# An antibody against a PepSY-like domain

Our target was a PepSY-like domain-containing protein from Niabella, possibly just one domain of it. The site was a largely acidic stretch of strands and adjoining loops, and the binder was an antibody Fv.

The target sequence: MKTITIIFMFLFAGNNIHAQEVQPKNVPSIIINALQLKFPKAGDVVWELEKGLYKAEFEIGRLEYEVWLDYSGKVKRWKQDFDKEQLPDAVKLSIRKSFDGFVPSSVERLQEGRSVFYKMRLTKSKEKHKVLFTENGKLLSDQVL

The starting heavy and light chains: VH: QVQLVQSGAEVKKPGSSVKVSCKASGYIFTNSYSHWVRQAPGQGLEWMGWIRPGDGVTQYNEKFKGRVTITADKSTSTAYMELSSLRSEDTAVYYCARFIIKKSYWGQGTTVTVSS VL: DIQMTQSPSSLSASVGDRVTITCKASQNISSKLAWYQQKPGKAPKSLISSANKLQSGVPSRFSGSGSGTDFTLTISSLQPEDFATYFCQQKYGNLRTFGQGTKVEIK

Structure prediction before any mutation:
Amino acid sequence: MKTITIIFMFLFAGNNIHAQEVQPKNVPSIIINALQLKFPKAGDVVWELEKGLYKAEFEIGRLEYEVWLDYSGKVKRWKQDFDKEQLPDAVKLSIRKSFDGFVPSSVERLQEGRSVFYKMRLTKSKEKHKVLFTENGKLLSDQVL
Amino acid sequence: QVQLVQSGAEVKKPGSSVKVSCKASGYIFTNSYSHWVRQAPGQGLEWMGWIRPGDGVTQYNEKFKGRVTITADKSTSTAYMELSSLRSEDTAVYYCARFIIKKSYWGQGTTVTVSS
Amino acid sequence: DIQMTQSPSSLSASVGDRVTITCKASQNISSKLAWYQQKPGKAPKSLISSANKLQSGVPSRFSGSGSGTDFTLTISSLQPEDFATYFCQQKYGNLRTFGQGTKVEIK
Repeated sequence: MKTITIIFMFLFAGNNIHAQEVQPKNVPSIIINALQLKFPKAGDVVWELEKGLYKAEFEIGRLEYEVWLDYSGKVKRWKQDFDKEQLPDAVKLSIRKSFDGFVPSSVERLQEGRSVFYKMRLTKSKEKHKVLFTENGKLLSDQVL
Repeated sequence: QVQLVQSGAEVKKPGSSVKVSCKASGYIFTNSYSHWVRQAPGQGLEWMGWIRPGDGVTQYNEKFKGRVTITADKSTSTAYMELSSLRSEDTAVYYCARFIIKKSYWGQGTTVTVSS
Repeated sequence: DIQMTQSPSSLSASVGDRVTITCKASQNISSKLAWYQQKPGKAPKSLISSANKLQSGVPSRFSGSGSGTDFTLTISSLQPEDFATYFCQQKYGNLRTFGQGTKVEIK
């Protein structure tokens, strides 16, 4: 329950605080170097300061990434655009069982520590959901839109 | 300050080719994408393609595939767009552009007129 | 390919009017949509990114909304300098396709 609550609030954290843009020259080198080590193909990075974390936004192969680093350069969490065809089989199965006939879209892969999650929209006719799955297919959140 | 400075206006005959240049400054050219967008008189914006100058990878709008070639010279930080087999409907202003998350930068445009 | 359809193609409005321009995507593009303003003889200028993020230096009378397939650009109180053509651009797929544009004319 505590871990689920933290993850749920993380996925909606952007609702309540505006990030402030930071010029790259004002980002500590330890943080820039940490990003470059994990994402060597990152370029044109836009930096923001958000609740004491440095947030990097960039594209690789036209896929959007967001990465949050603390002041020591540790990557706390990151998310990327994700191809629905690459969803884990367990997630695909869970969608079929609980959302039969729904079409996934706007799929994102989120990672926090060792934990991986998949956020998406599910649509069938006029019925719309915003859902969050673990990589093992457990439904953590379901918001009817 | 990001700047994209394009070559001057061109007048061309049908069947010929045009090559437009775009000199970039104020950012790391090899860490970005260079885009080309055109606009015919009184018409909307039409994306033509991009190049990633760092490794030379390109992607083209299918409409122009086979007639457009986008290249880059890393040593001069200059991107090029060449359009071949010109037709009168290729008369347009041609822009180079840099599209990044939350920002865009545009060259001043290069007018290409195709007439007999 | 992701098709972007704007409406209306043109409109006439008076200073002080509220102007609304819509853009529809042929598939879900999340919030990966930008709005541009273009004045005659000038390169386009970015107004809004990520569907609703106002660019620095852009007047607050401009706002964007929407996600998925339906997007709206709103000018709350039209000013004389807002006479221009407006374009949406999707940033979701491999292509960077534009809507066909909406010309806003001041009466």

Every structure and binding outcome here was a prediction, with no measured affinity behind it. Numbering ran sequentially along each chain, without an antibody scheme. A script chose the swaps, and each mutant was built on the best so far, the working design.

## The acidic strands and the Arg62 loop

The first mutant combined light Asn28Thr, which had no steady contact to lose, with light Lys32Arg, where the lysine lay against target Glu64 and paired with Asp81. Predicted affinity was about maintained, so the working design stayed. The arginine formed salt bridges with both acids and light Ser67 gained a hydrogen bond to target Ser106, yet the extra contacts brought no clear benefit.

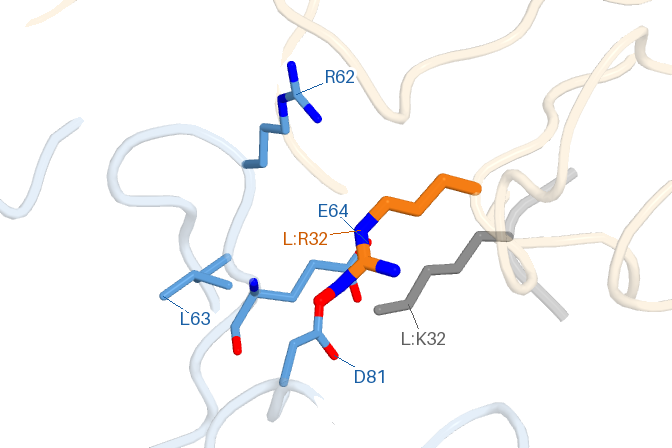
Light Lys32Arg beside target Arg62, Glu64 and Asp81, with the old side chain gray, the new one orange and target residues blue. Dashes in these pictures mark polar contacts in a single prediction; the text counts only contacts that most of the models share.

Next came heavy Asn31Gly, heavy Ile101Leu and light Arg96Asp. The asparagine had grazed target Gly43 and Asp44, the isoleucine had rested on Glu57, Phe58, Glu59 and Glu64, and the arginine had paired with Glu59. Computed affinity came out behind the working design. No reliable pose emerged; an acid facing Glu59 was one plausible culprit.

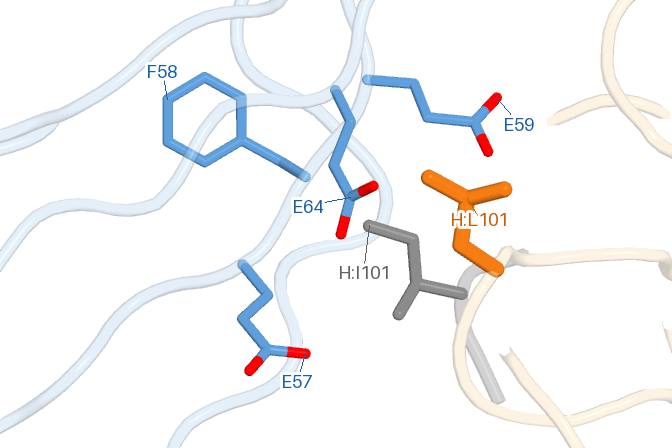
Heavy Ile101Leu with target Glu57, Phe58, Glu59 and Glu64.

Heavy Arg98Val replaced a salt-bridge partner of target Asp44. With it came light Gly93Trp, at a glancing contact with target Arg62, and light Leu95Glu, at a position without steady contact. The modelled hold loosened greatly, and the binder could not be placed with confidence. Lost charge pairing, added bulk or the new acid could each have contributed.

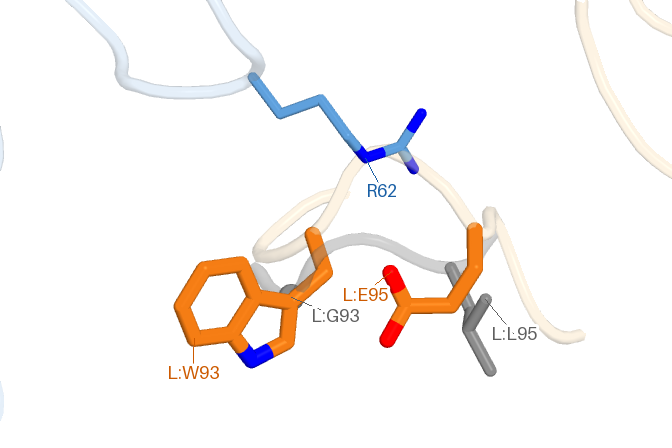
Light Gly93Trp and Leu95Glu near target Arg62, with the mutant laid onto the earlier pose.

Light Gly93Ser then changed that same glycine alone, at the fringe of target Arg62. Predicted recognition was far poorer, with no dependable pose. So faint a contact hardly explained it; perhaps the loop needed a backbone shape that glycine adopts most easily.

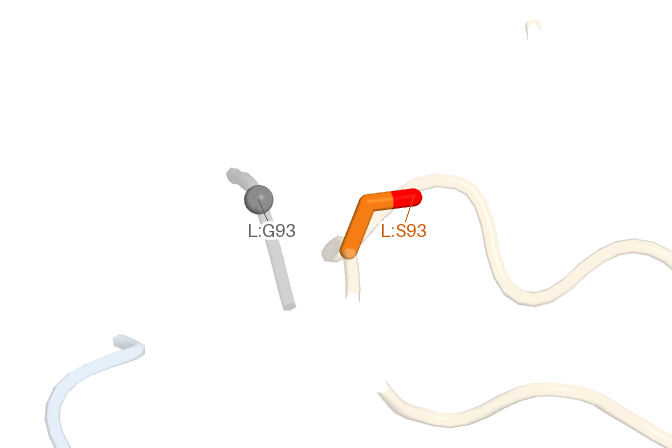
Light Gly93Ser, with no target residue close enough to draw.

## Around Asp44 and Glu59

Heavy Ser32Gly removed a hydroxyl that had hydrogen-bonded to target Asp44. Predicted affinity decreased relative to the working design, and the pose became uncertain. That small polar contact probably helped seat the loop.

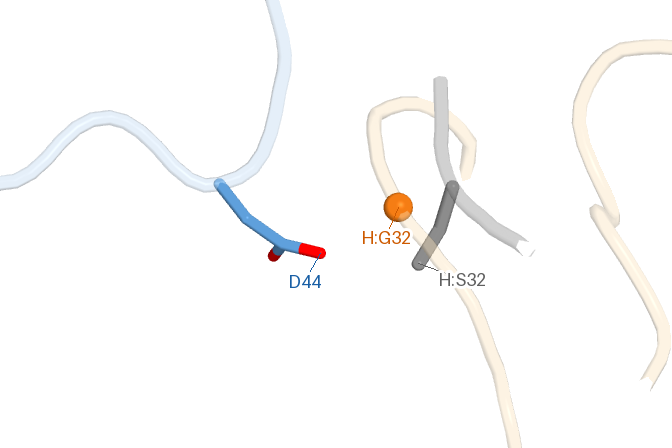
Heavy Ser32Gly beside target Asp44.

Light Arg96Gln put a neutral amide where arginine had paired with target Glu59. This mutant came out far behind in computed affinity and had no trustworthy pose. I inferred that a long, positive side chain suited this acidic neighbourhood.

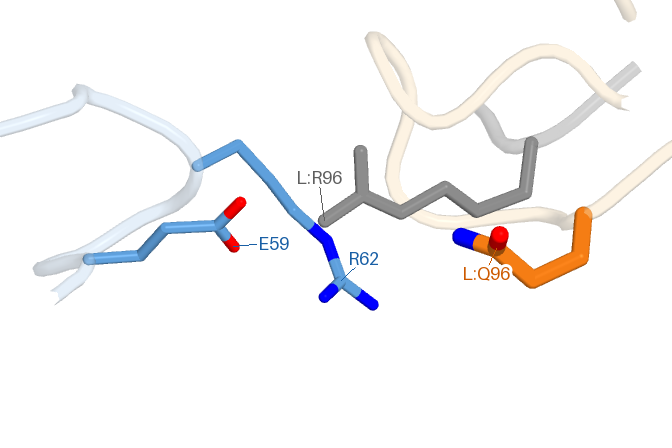
Light Arg96Gln with target Glu59 and Arg62.

Heavy Ser32His offered a larger polar group in place of the serine bonded to target Asp44. The predicted hold loosened, and the placement was doubtful. Taken with the glycine result, this suggested that the position needed both hydrogen bonding and a compact fit.

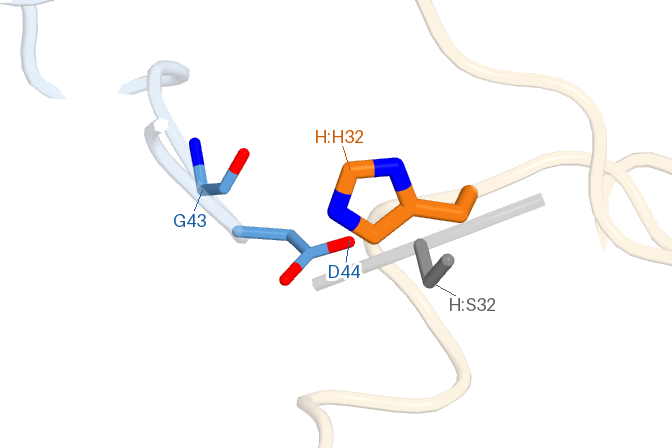
Heavy Ser32His with target Gly43 and Asp44.

Heavy Arg98Phe, at the salt bridge to target Asp44, arrived with light Asn28Tyr and light Tyr92Leu. The asparagine had made no lasting contact, and the tyrosine had brushed target Arg62. Modelled recognition was much poorer, with no credible pose. Leaving Asp44 without its positive partner was a reasonable suspicion, though these swaps could not be separated.

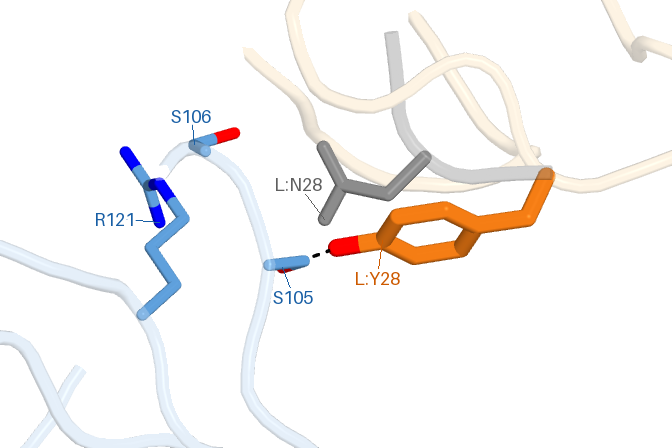
Light Asn28Tyr near target Ser105, Ser106 and Arg121.

## The loop from Pro40 to Asp44

Heavy Arg52Phe and Gly54Lys altered residues with no steady target contact, while heavy Ile100Thr altered one lying against target Asp44 and Val46. Predicted affinity increased, and this became the working design.

The pose shifted. Heavy Phe52 packed against target Lys41 and Gly43, heavy Lys54 hydrogen-bonded to the Pro40 backbone, and heavy Thr100 kept only the Asp44 contact. Heavy Tyr33 and Asp55 also engaged target Lys41, while heavy Lys103 lost its salt bridge to Glu21. A broader grip on this loop likely explained the gain, though no single swap could claim it.

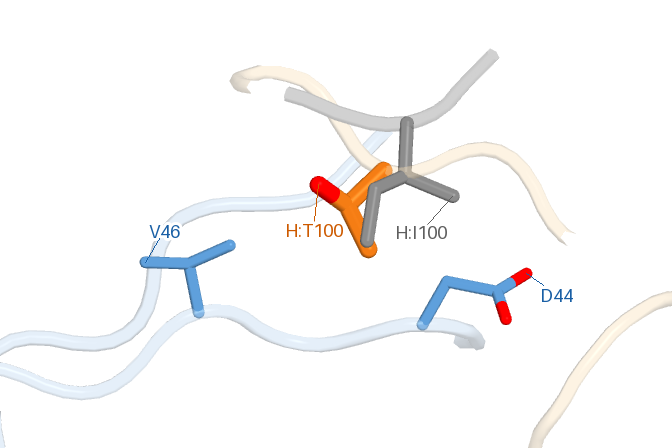
Heavy Ile100Thr with target Asp44 and Val46.

The next mutant carried heavy Tyr33Asp, heavy Val57Tyr and light Tyr92Arg. Tyr33 had bonded to the target's Lys41 backbone and Asp44 while covering Gly43; Val57 had skimmed Lys41; and Tyr92 had packed against and bonded to target Arg62. Computed affinity fell far behind, and no convincing pose was found. Placing acid near Asp44 and arginine near Arg62 may have caused repulsion.

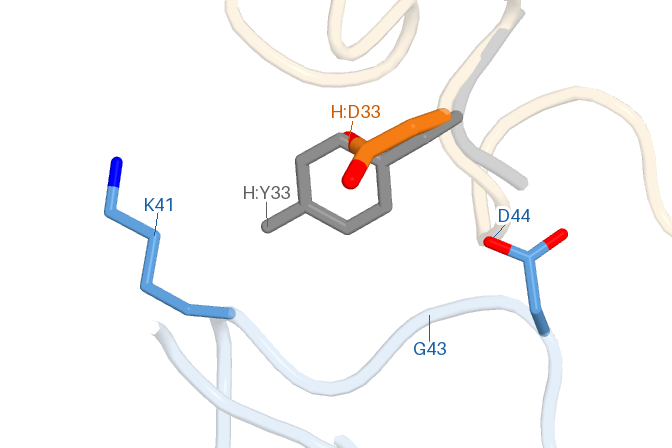
Heavy Tyr33Asp with target Lys41, Gly43 and Asp44, the mutant laid onto the earlier pose.

## The light chain opposite Glu59 and Glu64

Light Ser31Asn changed a residue with no steady target contact. The predicted hold tightened, and the swap was carried forward. The asparagine made no lasting contact either, but light Ser50 now bonded to target Glu64, and light Lys91 took over the Glu59 salt bridge from light Arg96. Heavy Lys102 lost its pairings with target Glu48 and Glu57. The benefit seemed indirect, perhaps from a resettling of neighbouring loops.

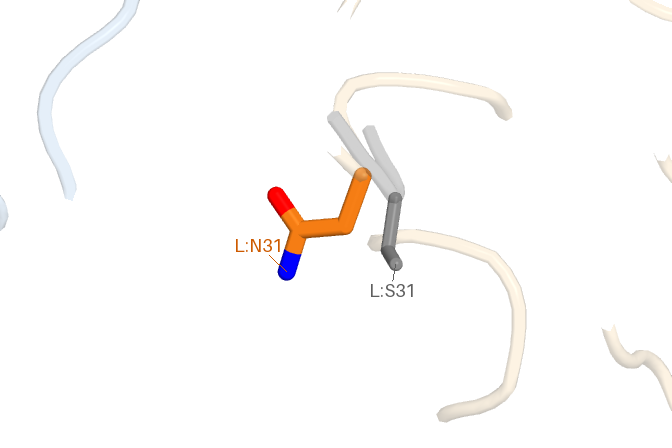
Light Ser31Asn, with no target residue within drawing range.

Light Arg96Leu replaced an arginine that by now only grazed target Gly61. Predicted recognition was far poorer. The leucine found no steady partner, and although heavy Lys102 regained target Glu48, hydrogen bonds from heavy Ser32, heavy Lys54 and light Lys32 disappeared. The arginine may have mattered through overall charge or loop support, beyond any one salt bridge.

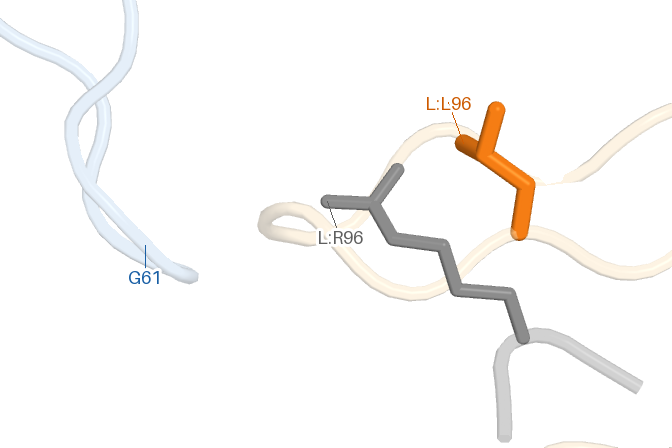
Light Arg96Leu near target Gly61.

Heavy Phe52Tyr added a hydroxyl to the ring on target Lys41 and Gly43. Alongside it, light Ser50Thr and Lys91Phe altered the partners of target Glu64 and Glu59, respectively. Modelled affinity decreased sharply, leaving the pose unresolved. Losing the lysine's charge was a likely contributor, but it was not tested alone.

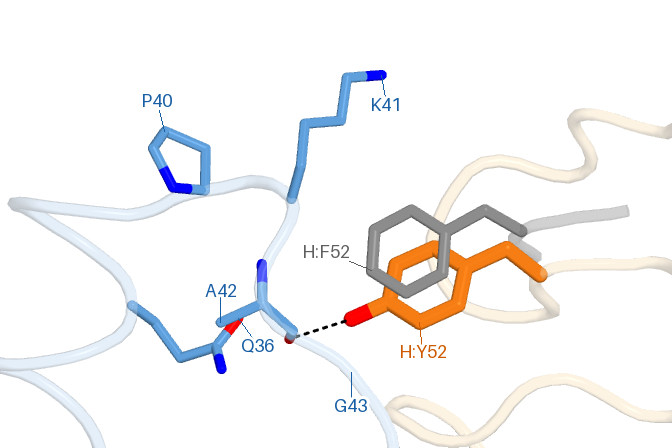
Heavy Phe52Tyr beside target Gln36 and the loop from Pro40 to Gly43.

## The heavy loops, the helix and the strands

Heavy Ser32Thr and Arg98Tyr both changed partners of target Asp44, and heavy Lys102Tyr changed a residue resting on Val46. Predicted affinity came out far behind the working design. The threonine scarcely reached Asp44, and Tyr98 merely packed against it. Heavy Tyr102 kept Val46 and bonded to Glu57, but the light chain lost bonds to target Arg62, Glu64 and Glu59. New packing apparently could not replace those polar contacts.

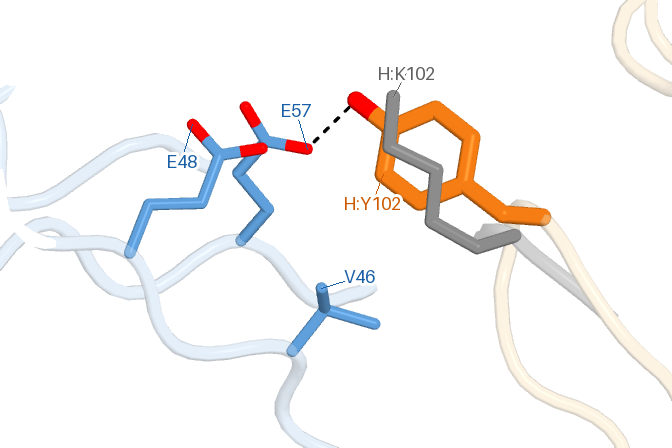
Heavy Lys102Tyr with target Val46, Glu48 and Glu57.

Heavy Asn31Leu, at a backbone-to-backbone bond with target Asp44, was paired with heavy Tyr33Phe, which removed the hydroxyl from the ring bonded to the Lys41 backbone. The computed hold loosened. The leucine kept its backbone bond and reached target Gln36. The phenylalanine, however, retained only its backbone bond to Asp44, and heavy Phe52, Lys54 and Asp55 lost contacts with target Pro40 or Lys41. The hydroxyl may have organized that whole patch.

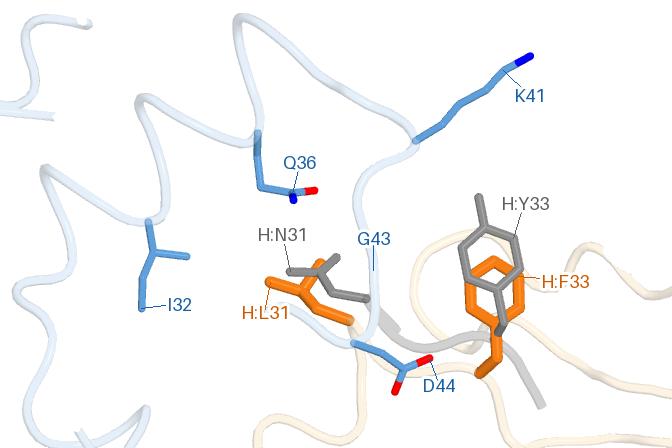
Heavy Asn31Leu and Tyr33Phe with target Ile32, Gln36, Lys41, Gly43 and Asp44.

Heavy Asn31Leu returned at that backbone contact with target Asp44, this time with light Ser50Asn, where the serine had bonded to Glu64. Predicted recognition was better, and this became the working design. The leucine again kept the bond and packed on helical Gln36, heavy Ile28 met target Pro24, and light Asn50 bonded to both Glu59 and Glu64. Either swap could have helped, and the comparison pointed toward Tyr33Phe as the previous mutant's liability.

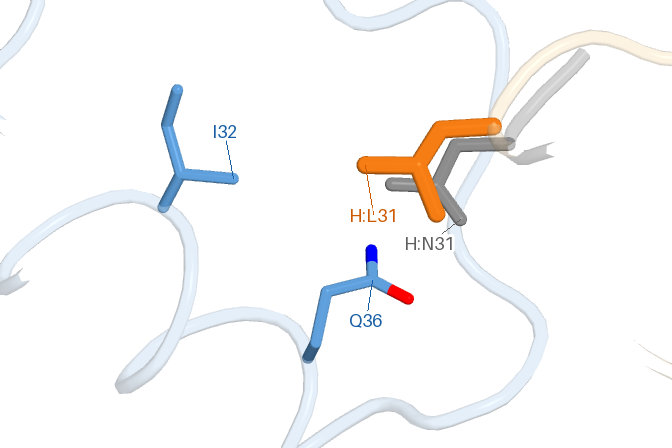
Heavy Asn31Leu beside target Ile32 and Gln36.

Heavy Phe52Leu, heavy Ile101Tyr and light Asn50Ile came together. The phenylalanine had covered target Lys41 and Gly43, the isoleucine had lain across Val46 and Glu57 through Glu59, and the asparagine had linked Glu59 and Glu64. Predicted affinity decreased greatly.

The pose moved, and heavy Tyr101 gained hydrogen bonds to target Glu66 and the Tyr65 backbone. But heavy Leu52 lost steady contact, light Ile50 only brushed Glu64, heavy Tyr33 let go of Lys41, and heavy Lys102 approached the like-charged target Lys55. These costs probably outweighed the new bonds.

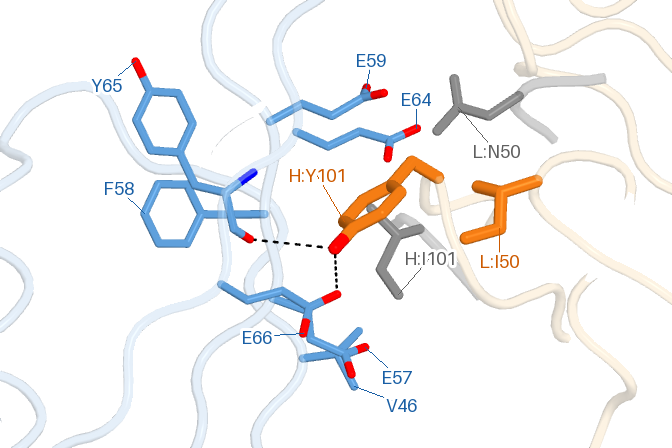
Heavy Ile101Tyr and light Asn50Ile with target Val46, Glu57 through Glu59, and Glu64 through Glu66.

## What the target asked of a binder

The best design carried heavy Asn31Leu, Arg52Phe, Gly54Lys and Ile100Thr, with light Ser31Asn and Ser50Asn. Its predicted binding was far better than the starting design's, and its interface was modelled with confidence.

The final sequences: VH: QVQLVQSGAEVKKPGSSVKVSCKASGYIFTLSYSHWVRQAPGQGLEWMGWIFPKDGVTQYNEKFKGRVTITADKSTSTAYMELSSLRSEDTAVYYCARFTIKKSYWGQGTTVTVSS VL: DIQMTQSPSSLSASVGDRVTITCKASQNISNKLAWYQQKPGKAPKSLISNANKLQSGVPSRFSGSGSGTDFTLTISSLQPEDFATYFCQQKYGNLRTFGQGTKVEIK

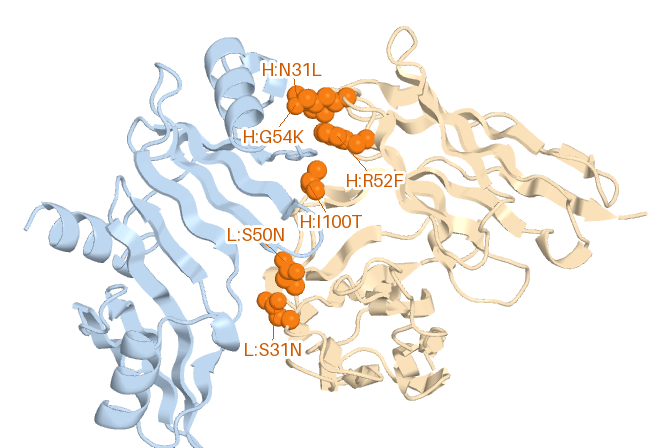
The whole final complex, target pale blue and binder pale orange, with changed side chains as orange spheres.

Around target Asp44, the predictions favored a small hydroxyl from heavy Ser32 and a positive charge from heavy Arg98, with heavy Thr100 alongside. The Pro40 to Gly43 loop suited the rings of heavy Tyr33 and Phe52, the tyrosine's hydroxyl, and polar partners in heavy Lys54 and Asp55. Aliphatic heavy Ile28 and Leu31 met the helices, and heavy Ile101 covered the strands. Several of these preferences rested on grouped swaps.

On the light chain, the predictions favored donors and positive charges facing target Glu59, Glu64 and Asp81, supplied by Asn50, Lys91, Lys53 and Lys32, with Tyr92 against target Arg62. They also favored light Asn31, Gly93 and Arg96, despite little direct contact. They argued against replacing heavy Ser32, light Gly93 or light Arg96 and, more tentatively, against adding acids near this acidic surface or trading its polar partners for hydrophobic bulk.